# Mutating a minibinder against a GyrI-like protein

Our target was a GyrI-like domain-containing protein from Bacillota. Its binding site drew on helices, strands and loops, combining aromatic and aliphatic side chains with several acidic ones.

Target sequence: MEEIKAILESEEAMDDKLYAALSKKKKEISMQMMMYKNMLEQIDADMSAIRKGKSIMSYMEDIGIELVEVPKMYLLSIRKMIQEQDFPAEYGYCFEKLFKKMKEKNLTASAPPMVLFHGDEYSPFGLDTEFAVPINEYATGTRDFYPGLCLKTVVHGSYSQLSSVYAKQIEWAENEGYENCNALYEVYVTSPSEVLQESDFITEVYYPVKKILKK

Starting minibinder, 64 residues: MRRRYSEEYLKQLKRVPVLILAFMYFLGILGRELKAEGREEVSDEEVERRYERFKRRYPYLYVV

Modelled complex:
Amino acid sequence: MEEIKAILESEEAMDDKLYAALSKKKKEISMQMMMYKNMLEQIDADMSAIRKGKSIMSYMEDIGIELVEVPKMYLLSIRKMIQEQDFPAEYGYCFEKLFKKMKEKNLTASAPPMVLFHGDEYSPFGLDTEFAVPINEYATGTRDFYPGLCLKTVVHGSYSQLSSVYAKQIEWAENEGYENCNALYEVYVTSPSEVLQESDFITEVYYPVKKILKK
Amino acid sequence: MRRRYSEEYLKQLKRVPVLILAFMYFLGILGRELKAEGREEVSDEEVERRYERFKRRYPYLYVV
Repeated sequence: MEEIKAILESEEAMDDKLYAALSKKKKEISMQMMMYKNMLEQIDADMSAIRKGKSIMSYMEDIGIELVEVPKMYLLSIRKMIQEQDFPAEYGYCFEKLFKKMKEKNLTASAPPMVLFHGDEYSPFGLDTEFAVPINEYATGTRDFYPGLCLKTVVHGSYSQLSSVYAKQIEWAENEGYENCNALYEVYVTSPSEVLQESDFITEVYYPVKKILKK
Repeated sequence: MRRRYSEEYLKQLKRVPVLILAFMYFLGILGRELKAEGREEVSDEEVERRYERFKRRYPYLYVV
């Protein structure tokens, strides 16, 4: 009877392993299908643009870019070099620390949380990153930040569209005679508690610029 | 000379929004799960375990 029991338990463990493996494969296939769907949609859009005589440049213009003046703000922040794989943990840790400090010092946020990127060269040590909360007034431990004139883009949902915004902003600035003059930053307008699905996210991307003076 | 973004830097940078927004989505789910369980706190070890489960359940959020 011990041998029969061991066989039955082994068969249950095998069924659980098969179920888990099939579940994993199903998720992988679902991801691949989504990737191919997105690729097909992009190909269709490119083909349509070609037939209408549009350049690939005008196709990229569907991402909105607005030129805005952003006033000086006070930032409560943590700045560190962060490797790509550590971003989720560092995001959670840094903002937990910032919100705890705000509570301890009785500070009130004046705008949603931000992440600033101070680098411009690849580094194997990661990205020079600043997690920041704008606050209503100066306090010990804050810094001034004056982004000034910025390209602003508002992105709804879509993580892949968010990553392409940088290329669009840089290209627009170059074409219009502007140069970057401060850290690129993102503002997370929607909080985790406000988001029930991916499409609920609203992210603002700011690219600080100044007009290139000729002669 | 003005700061110029290298192609290598931009490739590195463009993956960051995916990681941040996916993690924000996870935090929203975690918060609702804890509320349904009647809990206000959770250990770092349990957060990591739930986050690994989230990544397996929602792999399409990590496609760039």

None of these binders was made or assayed; structures and outcomes alike were computed.

The binder engaged the site mainly through its first helix, with help from both terminal loops. A script chose each mutation and applied it to the best design so far, which we'll call the baseline.

## R56Y

For the R56Y mutant, we expected binding to be far weaker than the baseline's. This arginine, in the binder's second helix, had no stable partner on the target, whereas tyrosine lay against target M31 and M34. Binder L61 lost target E198, but the contacts offered no clear explanation for so large a drop.

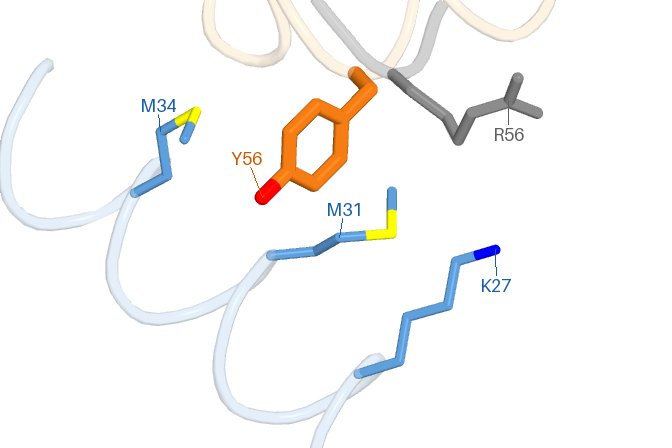
R56Y with target K27, M31 and M34; close-ups show the old side chain in gray, the new in orange and target residues in blue. Dashes in these pictures mark polar contacts in a single prediction; some don't hold up in repeat predictions, and the text doesn't count them.

## Y25E

With Y25E in place, predicted binding fell sharply. The first-helix tyrosine had rested on target V195, Q197 and F201. Glutamate kept F201 and hydrogen-bonded to target Y159, but that bond probably could not repay the loss of a broad aromatic surface and the cost of partly burying a charge.

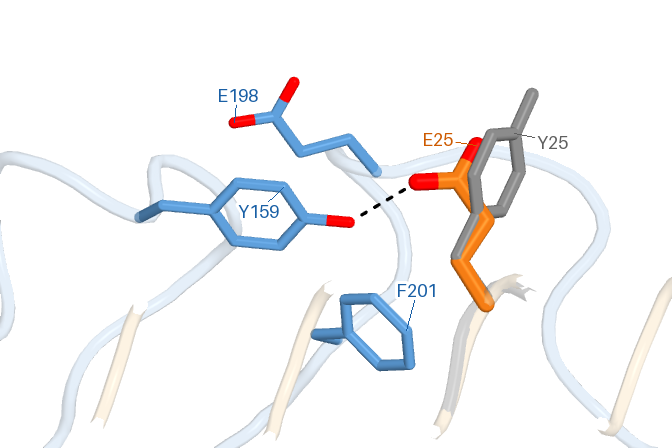
Y25E with target Y159, E198 and F201, the old binder overlaid on the new pose.

## L61P

Model output for L61P: severely impaired binding. Leucine in the binder's C-terminal loop had touched target Y159 and E198, and the mutant could not be placed reliably. Proline restricts the backbone, so it may have distorted this loop.

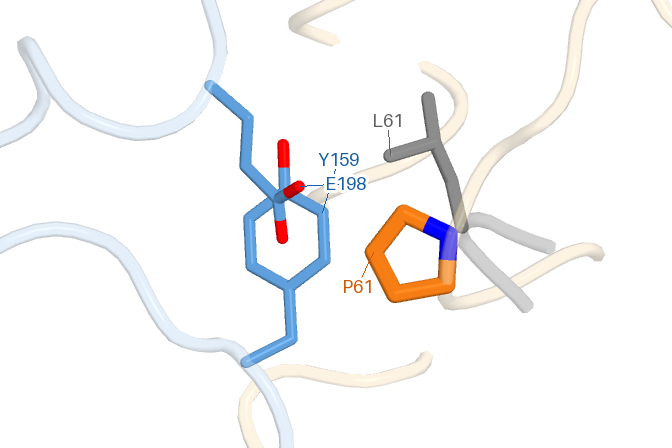
L61P overlaid on the earlier pose, with target Y159 and E198.

## S6R

For S6R, we expected much weaker binding than the baseline's. Serine, just before the first helix, had shared a backbone-to-backbone hydrogen bond with target D120. The mutant's position on the target was uncertain. Arginine can make the same backbone bond, so that contact alone did not explain the result.

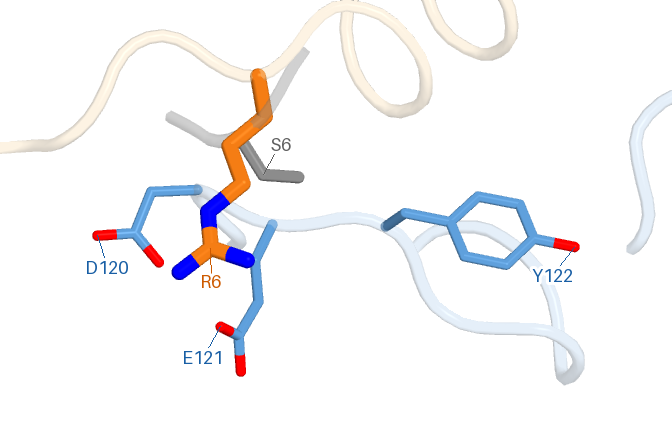
S6R beside target D120, E121 and Y122.

## Q12R

With Q12R in place, predicted binding rose. This first-helix glutamine had contacted target Y122 and L127 and hydrogen-bonded to the backbone of S123. Arginine kept Y122 and formed a salt bridge with target E84, already a partner of binder R15 in the starting design. Pairing those charges plausibly outweighed the losses, which included binder I20's contact with target F87. We carried Q12R forward in the baseline.

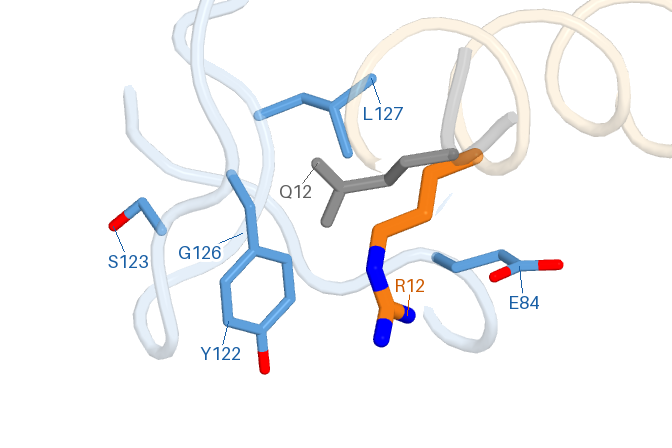
Q12R among target E84, Y122, S123 and L127.

## R32I

Model output for R32I: impaired binding. Late in the first helix, arginine had hydrogen-bonded to the backbone of target V195 and leaned on L196. Isoleucine made no lasting contact, presumably because it is shorter and its side chain cannot donate a hydrogen bond.

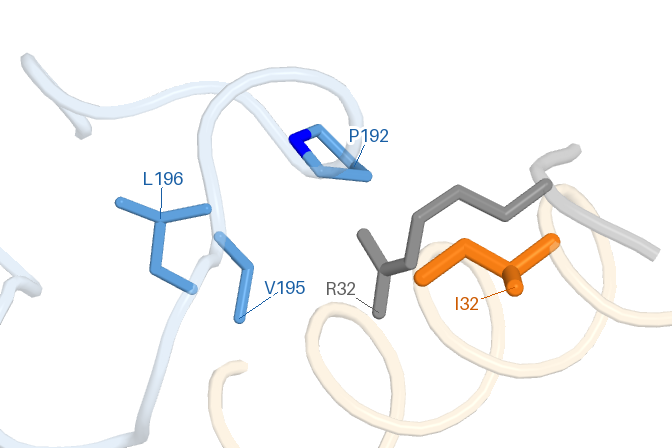
R32I near target P192, V195 and L196.

## Y51F

For Y51F, we expected weaker binding than the baseline's. The second-helix tyrosine had only grazed target P88, and phenylalanine settled against it. Elsewhere, though, binder L13, Y25 and L61 lost target L127, V195 and E198, respectively. Removing the hydroxyl may have shifted the binder, improving one spot at a wider cost.

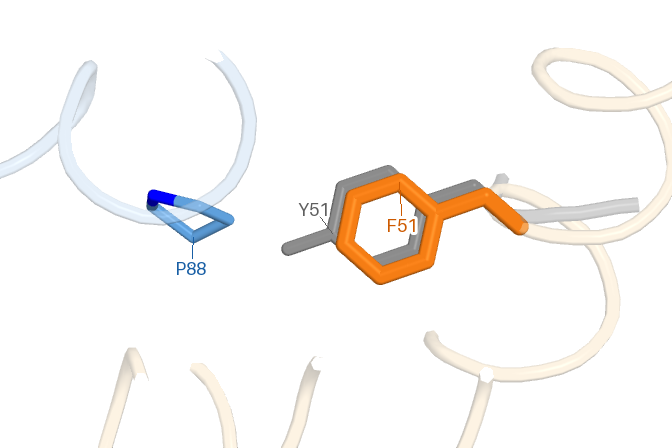
Y51F beside target P88.

## Y5G

With Y5G in place, predicted binding fell steeply. From the N-terminal loop, tyrosine had nestled against target D120, I170 and Y207. With glycine, no dependable binding arrangement emerged. The ring probably served as an anchor, and glycine would both remove it and loosen the backbone.

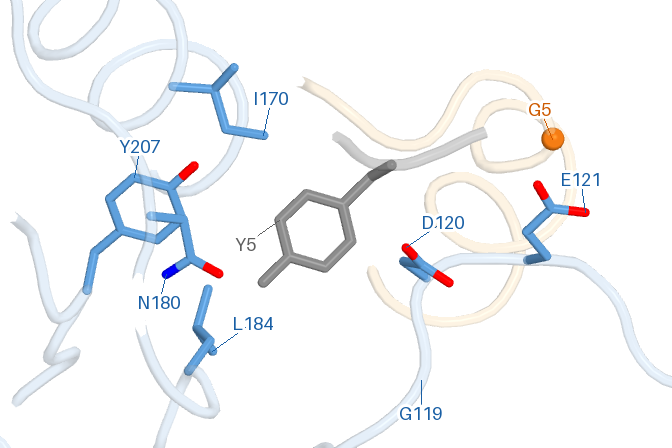
Y5G overlaid on the earlier pose, with target D120, I170, N180 and Y207.

## L10Q

Model output for L10Q: greatly impaired binding. This first-helix leucine had made a hydrophobic contact with target I170, and the mutant found no convincing placement. A polar amide was likely a poor partner for that nonpolar side chain.

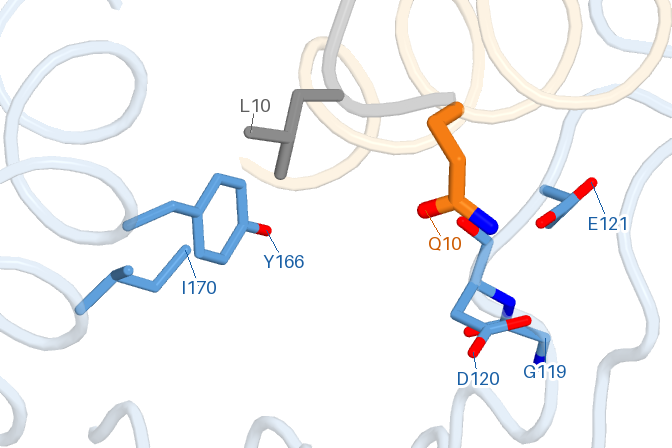
L10Q overlaid on the earlier pose, with target Y166 and I170.

## R4I

For R4I, we expected far weaker binding than the baseline's. Arginine in the N-terminal loop had only brushed target D120. Isoleucine made a backbone-to-backbone hydrogen bond with it, while binder S6 lost its own, binder Y5 changed partners and binder E8 left target Y122. The loop appeared to have slipped along the target, though why that cost so much was unclear.

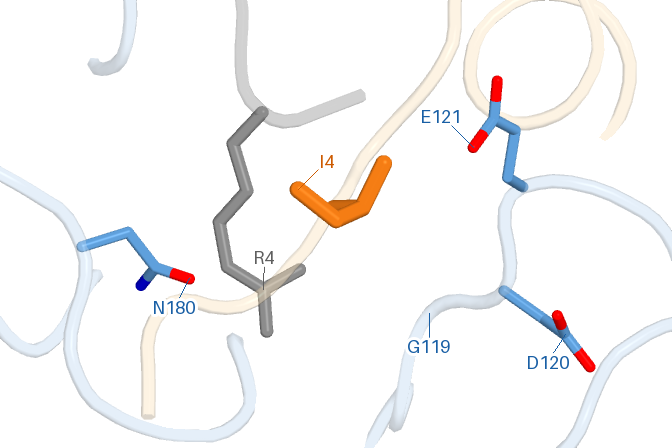
R4I with target G119, D120, E121 and N180.

## Y9R

With Y9R in place, predicted binding fell a long way. Early in the first helix, tyrosine had hydrogen-bonded to the backbone of target G119 and lain against G119, D120, E121 and L127. The mutant could not be positioned with confidence. Despite the nearby acids, the ring's shape and hydroxyl seemed to suit this spot better than a positive charge.

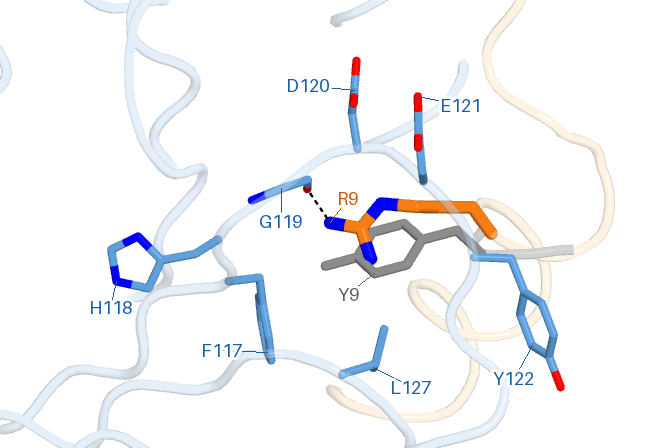
Y9R among target G119, D120, E121 and L127.

## P17S

Model output for P17S: improved binding. Proline, within the first helix, had touched target L162. Serine instead met target Y159 and hydrogen-bonded to E186. Its small hydroxyl probably suited that acid, and replacing proline may also have eased strain in the helix. Other contacts shifted too: binder Y5 gained a hydrogen bond to target N180 and binder L10 reached target A167, while binder S6 lost its bond to target D120. The baseline became Q12R+P17S.

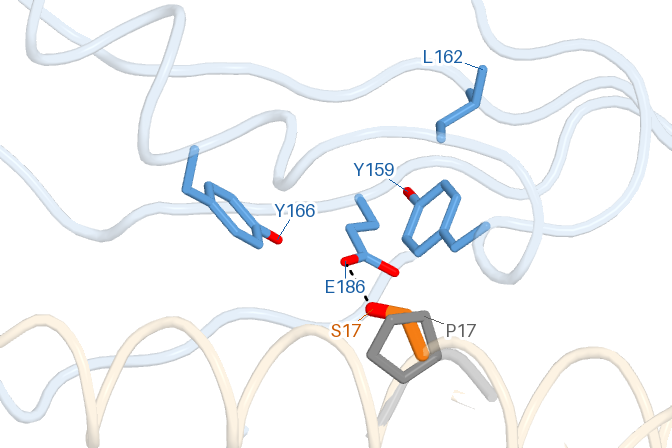
P17S with target Y159, L162, Y166 and E186.

## L10H

For L10H, we expected weaker binding than the new baseline's. Leucine had covered target A167 and I170, whereas histidine kept only I170. As with glutamine, a more polar side chain appeared to fit this hydrophobic patch less well.

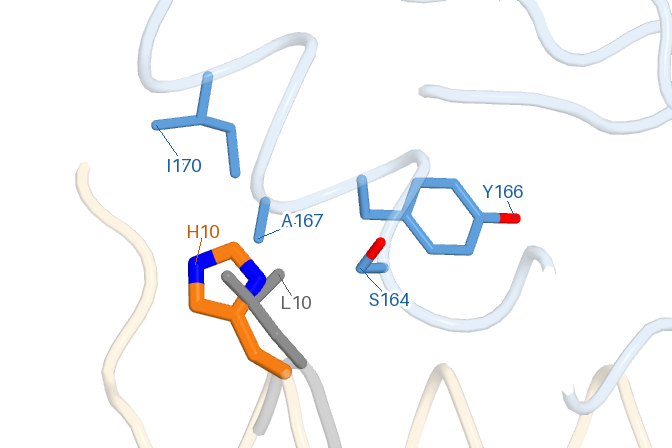
L10H beside target Y166, A167 and I170.

## R3M

With R3M in place, predicted binding stayed about level. Neither side chain at this N-terminal loop position held a consistent target contact. Nearby, binder Y5 exchanged target D120, I170 and N180 for F117, G119 and L184, apparently with little net effect. The baseline kept its arginine.

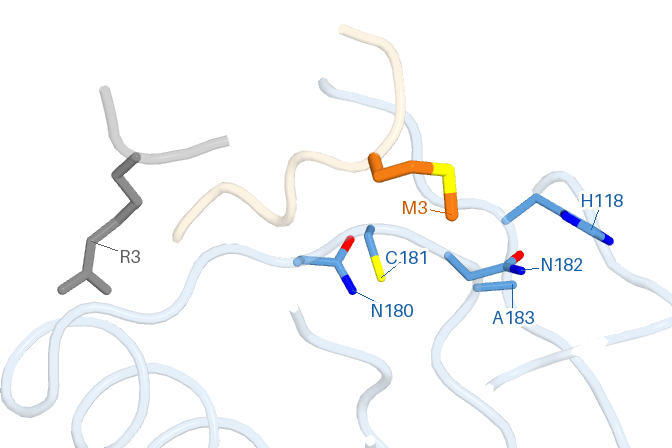
R3M with target H118, N180 and N182, the old binder overlaid on the new pose.

## V63R

Model output for V63R: essentially unaltered binding. Near the binder's C-terminus, valine had skimmed target S160, and arginine made only glancing contact with target D46, S160 and Q161. The position seemed too peripheral for the swap to matter, and valine stayed.

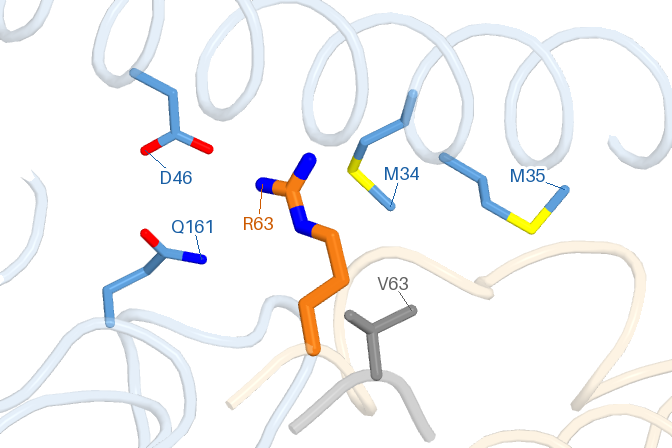
V63R with target M34, M35, D46 and Q161.

## K14V

For K14V, we expected binding roughly on par with the baseline's. The first-helix lysine had contacted target Y159 and hydrogen-bonded to the backbone of L162. Valine sat against target S163 and Y166 instead, perhaps making up for the lost bond with new packing. The baseline was unchanged.

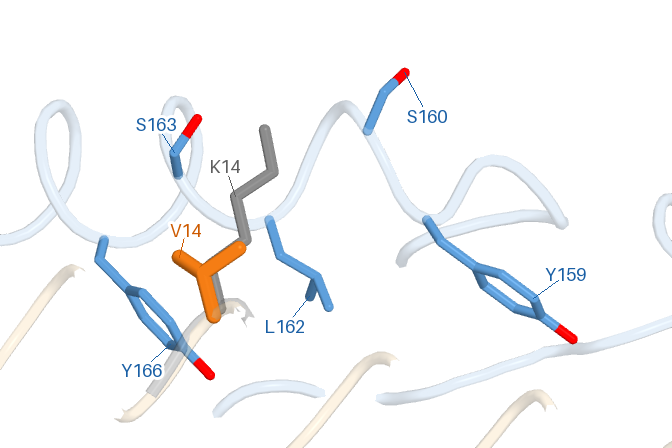
K14V among target Y159, L162, S163 and Y166.

## Q12R+P17S and what this target wanted

The best design overall was Q12R+P17S, predicted to bind far better than the start, with a confidently modelled interface.

Final sequence: MRRRYSEEYLKRLKRVSVLILAFMYFLGILGRELKAEGREEVSDEEVERRYERFKRRYPYLYVV

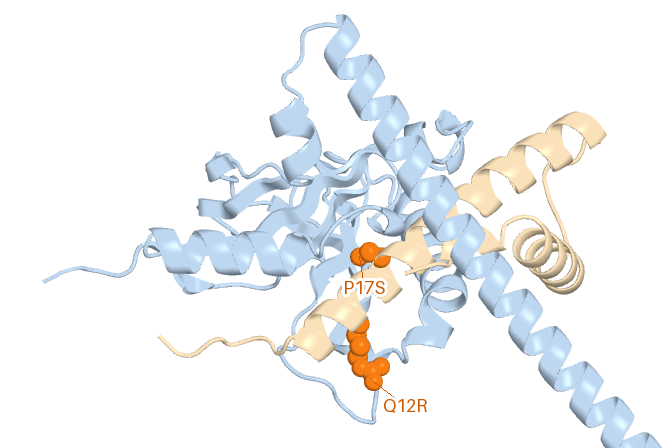
The final complex, with the target in pale blue, the binder in pale orange and the Q12R+P17S side chains as orange spheres.

The predictions favored a first helix with a broad hydrophobic face. Binder L13, V16, I20, L21, F23 and M24 covered target aromatics including F87, Y91, F117, Y166, Y188 and F201, although no mutant probed those positions. Where mutants did probe, the predictions preferred tyrosine at binder positions 5, 9, 25 and 51, and leucine at 10 and 61.

Polar side chains were favored where they had a specific partner: arginine at binder position 12 for target E84, serine at 17 for target E186, and arginine at 32 for the backbone of target V195. Binder positions 3, 14 and 63 each tolerated the one replacement tried.

Finally, the predictions argued against trading interface tyrosines for charged residues or glycine, making binder position 10 polar, or putting proline at 61. They also disfavored R4I, S6R and R56Y, a reminder that a side chain with little target contact was not necessarily free to change.